User: What is the starting design, and how does it sit on its target?

Target, a NUDIX hydrolase from Eubacteriales: MLEKTFGQKEPSKKYTERVGAYGVGFDKNGKIPVAMTHLYNGKEGYFLLGGGIENDETHSRCIERECLEEAGLKVMPLNFVCKGDYFHFIEQTNTFFHGIGYFYYMEIDKVIANPTEPDHHLVWLTMDEVKEKLFLPHQIWAVEEIYKAFVKKALS

Starting minibinder: SKTIKLEGLSFEDLVGMYEAFSKNVSYKKLAKLYKKFVREGTPESREAFLEVFEVKFTEFMRLLIQ

Expert: Binder helices 1 and 3 rest on the target stretch from Ile90 to Phe97. The binder's N-terminal loop touches target Lys14, Thr16 and Glu54, while its last residue reaches Arg18, Phe47 and His120. All structures and effects on binding described here are computational predictions, not experimental measurements.

User: What does G16K+A20G+Q66R do?

Expert: This candidate ranks far lower, with no reliable pose. In helix 1, binder Gly16 and Ala20 lie against target Asn94, where lysine may crowd and glycine may loosen the helix. Arginine also replaces the glutamine that hydrogen-bonds to target His120. No single substitution can be blamed.

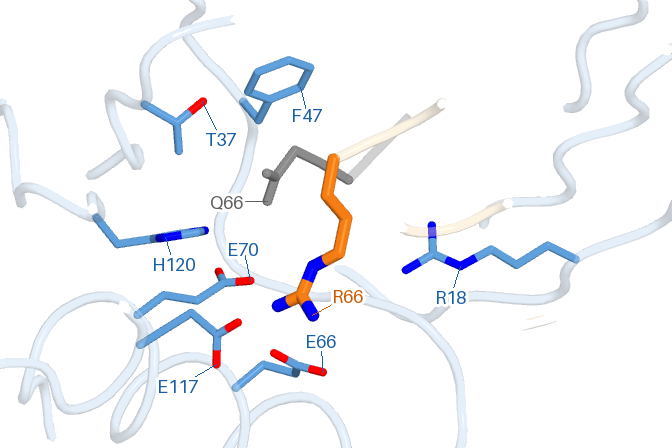
Q66R overlaid on the starting pose near target Arg18, Phe47 and His120, with the old side chain gray, the new orange and the target blue. Each close-up shows one of several predicted models, with close polar atoms joined by dashes; the description keeps to bonds found in a majority of the models.

User: And F60Y?

Expert: It ranks about the same and is not kept. In helix 3, tyrosine preserves phenylalanine's packing against target Gln92 and Thr93 and adds Tyr40. The extra hydroxyl seems tolerated without benefit.

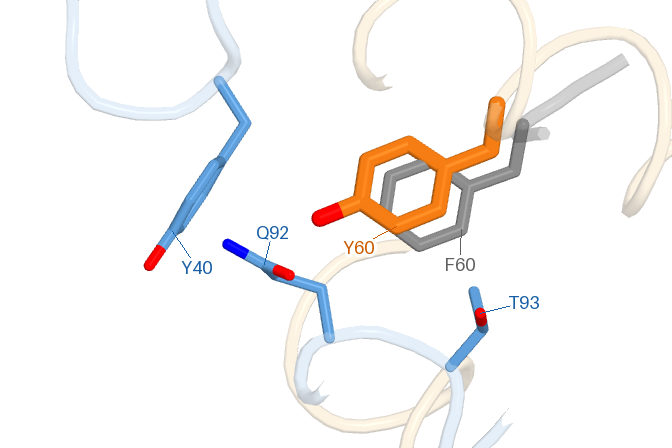
F60Y beside target Tyr40, Gln92 and Thr93.

User: How about L9K+A20M+L64E?

Expert: The trio is computed to be strongly unfavorable, and placement becomes uncertain. Lysine at loop position 9 might repel target Lys14, methionine may overfill Ala20's space, and glutamate puts charge where binder Leu64 lies against target Tyr40 and Gln92.

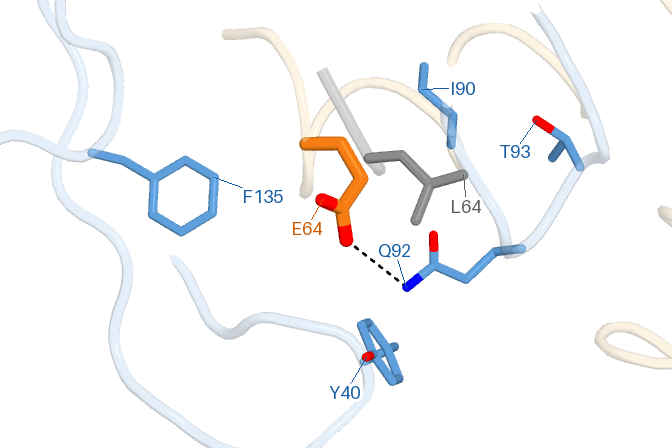
L64E near target Tyr40, Ile90 and Gln92.

User: What about M61I?

Expert: It ranks far lower, without a dependable pose. Binder Met61, in helix 3, nestles against target Ile90, Thr93 and Phe97. Isoleucine is also hydrophobic, but its branch near the backbone probably prevents the fit that flexible methionine achieves.

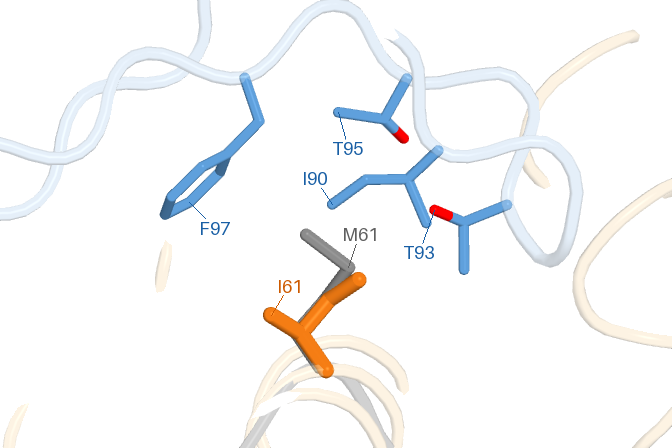
M61I overlaid on the starting pose, among target Ile90, Thr93 and Phe97.

User: How does G16Q fare?

Expert: It too ranks far lower, and the model cannot place it firmly. Binder Gly16 only grazes target Asn94, but there may be no room there for a long side chain.

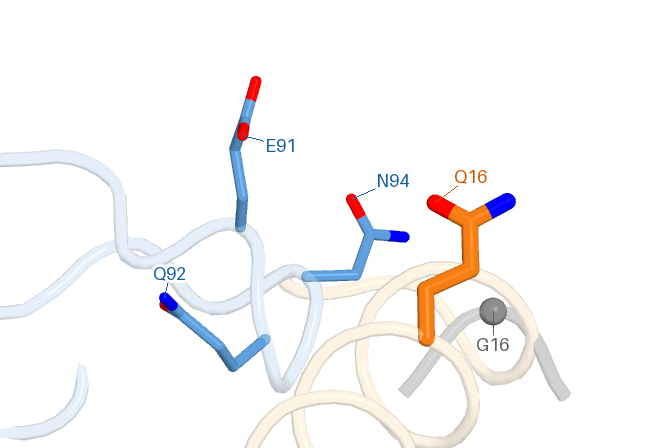
G16Q overlaid on the starting pose, near target Gln92 and Asn94.

User: And F60L+L64T+I65V?

Expert: Together they are computed to be highly unfavorable, leaving no clear pose. All three shrink helix 3 side chains, plausibly thinning the cover over target Tyr40, Ile90, Gln92, Thr93 and Phe97.

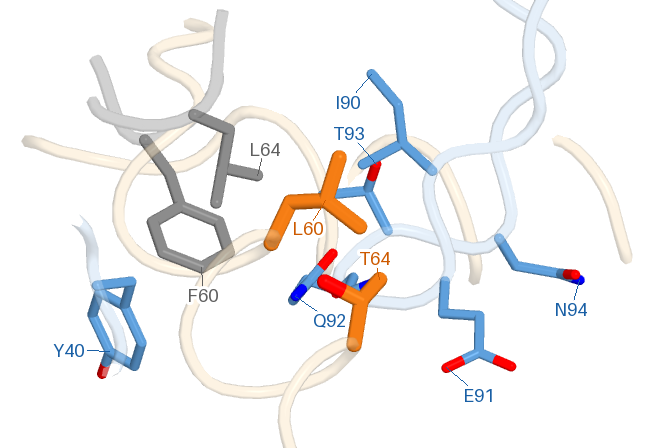
F60L and L64T overlaid on the starting pose, near target Tyr40, Gln92 and Thr93.

User: What happens with N24T?

Expert: It ranks lower, though less drastically, and its pose is uncertain. Binder Asn24, in helix 1, hydrogen-bonds to the backbone of target Gln92. Shorter, branched threonine may not reach that residue as well.

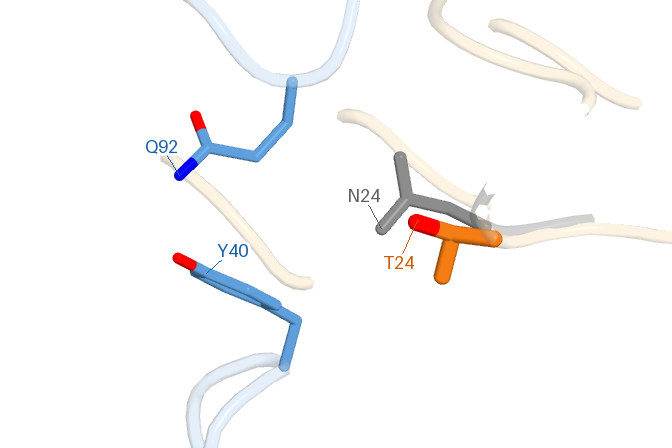
N24T near target Tyr40 and Gln92.

User: What about K2N+F57M+Q66R?

Expert: This candidate ranks far lower and has no settled placement. Binder Lys2 has no steady target contact here, but F57M removes a helix 3 ring from target Thr93 and Thr95. Q66R is suspect again, although it is not isolated.

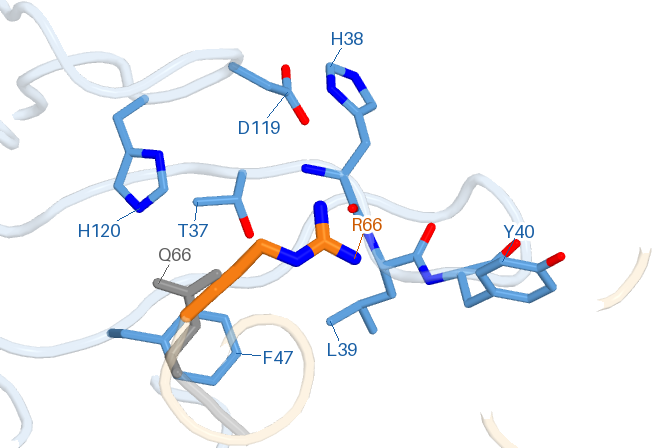
Q66R overlaid on the starting pose, near target Tyr40, Phe47 and His120.

User: And M17S+M61H+L64H?

Expert: The set is computed to be very unfavorable, with no trustworthy pose. Serine shortens binder Met17, which brushes target Thr93 to Thr95. The histidines bring rigid, polar rings to spots beside target Phe97 and Tyr40 that probably prefer nonpolar chains.

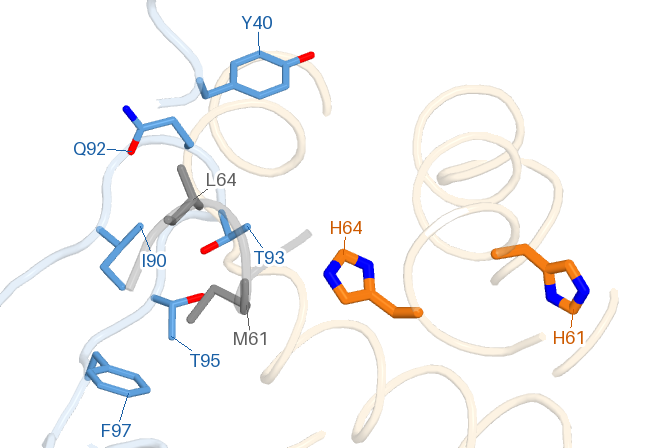
M61H and L64H overlaid on the starting pose, near target Tyr40, Ile90 and Phe97.

User: How does I65L do?

Expert: It ranks far lower, and the pose becomes unreliable. Binder Ile65 ends helix 3 against target Ile90 and Phe97. Leucine has the same size with different branching, so shape appears to matter.

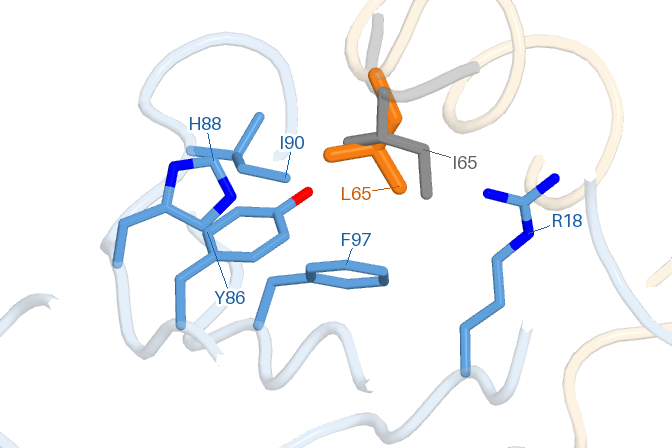
I65L overlaid on the starting pose, near target Arg18, Ile90 and Phe97.

User: What of A20N+M61N+I65H?

Expert: This one also ranks far lower, lacking a firm pose. Three nonpolar contacts with the target's Ile90 to Phe97 stretch turn polar, and burying polar groups without partners is likely costly.

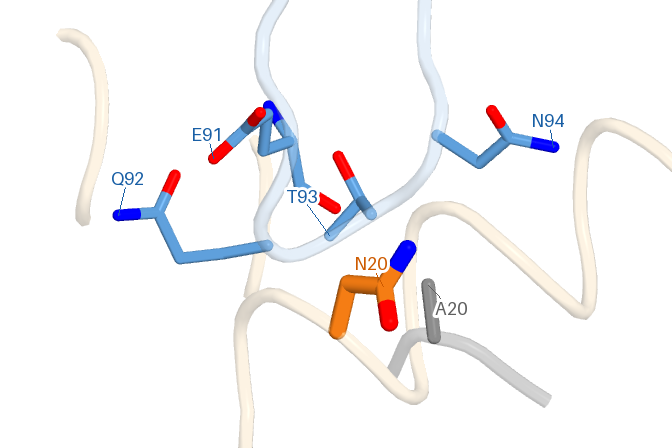
A20N overlaid on the starting pose, near target Thr93 and Asn94.

User: And Q66G?

Expert: It is computed to be strongly favorable and becomes the current lead. Glycine keeps the backbone hydrogen bond to target Arg18 while giving up glutamine's contacts with Phe47 and His120. Lost contacts do not explain a gain, but a smaller, more flexible terminus may seat more easily.

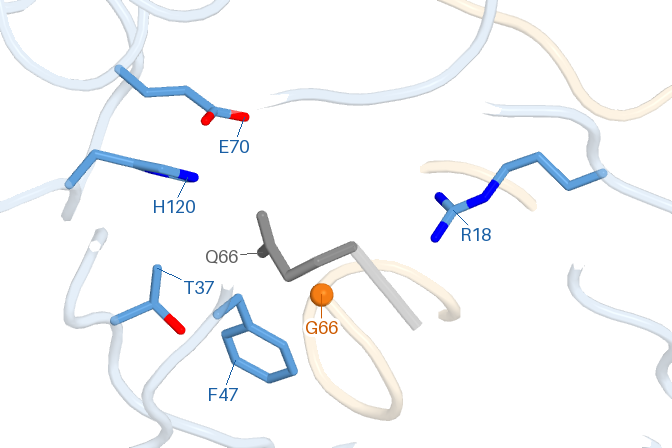
Q66G near target Arg18, Phe47 and His120.

User: What does K2R+E7S+L9Q do?

Expert: It ranks far below the current lead, with no reliable placement. All three alter the binder's N-terminal loop. In the lead, Lys2 touches target Gly52 and Glu54, Leu9 leans on target Lys14, and Glu7 has no steady target contact. These contacts leave the cause unclear.

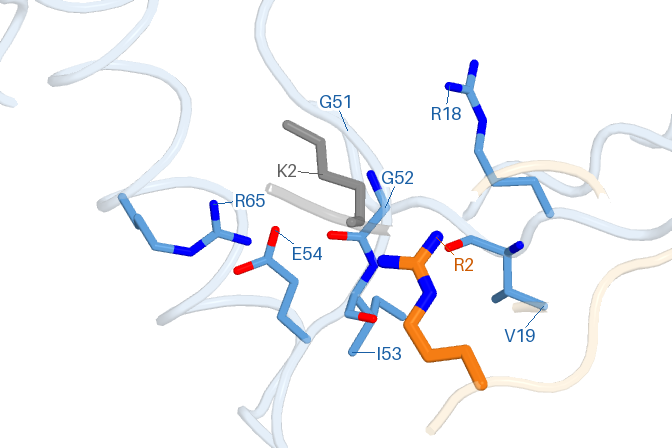
K2R overlaid on the lead's pose, near target Gly52, Ile53 and Glu54.

User: How about N24D+R62K+L64K?

Expert: The combination is computed to be highly unfavorable, and its pose is doubtful. Aspartate cannot donate asparagine's side-chain hydrogen bond to the target Gln92 backbone. In helix 3, R62K may disturb a salt bridge with target Glu117, and L64K charges a nonpolar contact.

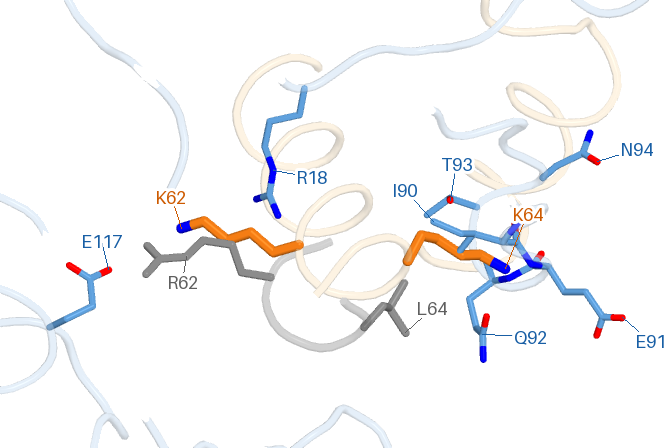
R62K and L64K overlaid on the lead's pose, near target Gln92 and Glu117.

User: And K2R+L9Q+N24H?

Expert: It ranks far higher and becomes the current lead, retaining Gly66. Binder Arg2 only skims target Ile53 and Glu54, while Gln9 trades packing on target Lys14 for a hydrogen bond to Thr16. Binder His24 rests against target Gln92 in place of the old hydrogen bond, and binder Ile65 gains packing and a backbone hydrogen bond with target Arg18.

K2R+L9Q ranks far lower when paired with E7S, so His24 may help, Ser7 may hurt, or both. No candidate separates these effects.

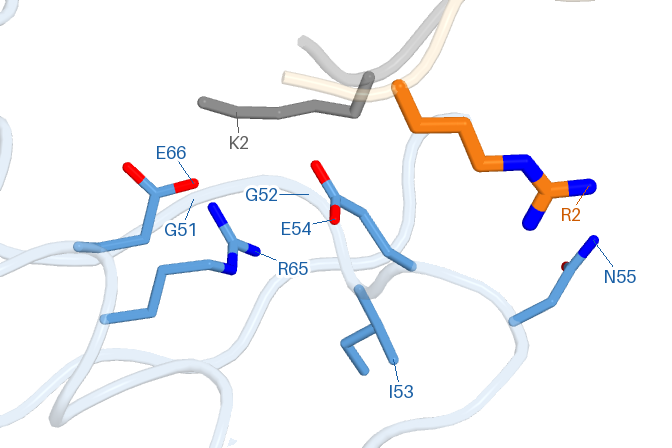
K2R near target Ile53 and Glu54.

User: What about G8D+F21E+L63M?

Expert: It ranks far lower, with no clear pose, so the current lead stays. Binder Gly8 is a loop residue grazing target Lys14. Binder Phe21 and Leu63 form backbone-to-backbone hydrogen bonds with target Gln92 and Tyr40 respectively, and Leu63 also leans on Tyr40. New side chains could keep such bonds, so altered folding or packing may be responsible.

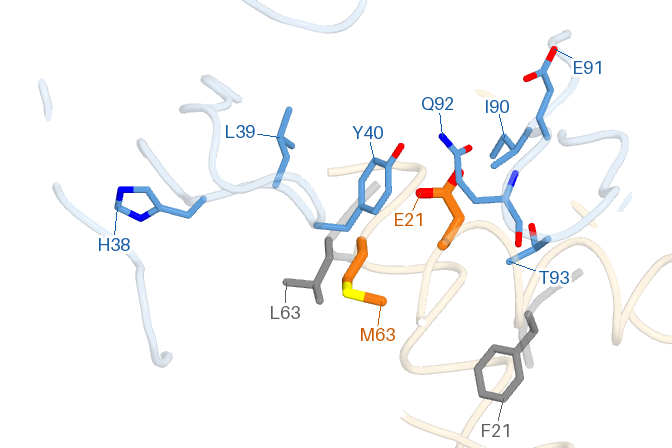
F21E and L63M overlaid on the lead's pose, near target Tyr40 and Gln92.

User: Which design comes out best?

Expert: The one carrying K2R+L9Q+N24H+Q66G. It ranks far higher than the start, with a confidently predicted interface.

Its sequence: SRTIKLEGQSFEDLVGMYEAFSKHVSYKKLAKLYKKFVREGTPESREAFLEVFEVKFTEFMRLLIG

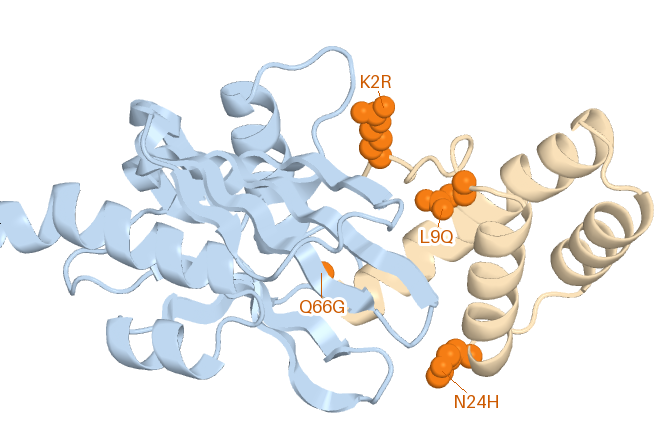
The final complex, with the target pale blue, the binder pale orange and substituted side chains as orange spheres.

User: What does this target want from a binder?

Expert: The predictions favor closely fitted, nonpolar cover over target Ile90 to Phe97 and Tyr40. The clearest evidence is for binder Met61 and Ile65, where even conservative substitutions rank far lower. Position 60 accepts phenylalanine or tyrosine. Binder Ala20, Phe57, Leu63 and Leu64 complete the packing, though they change only in combinations.

Around that patch, the best model places binder Gln9 on target Thr16, His24 on target Gln92, and Arg62 on target Glu70 and His120. Backbone hydrogen bonds tie the binder to target Arg18, Tyr40 and Gln92, and glycine is favored at the C-terminus.

The predictions argue against a long side chain at binder position 16, threonine at 24 and, less directly, polar or charged replacements in the nonpolar patch.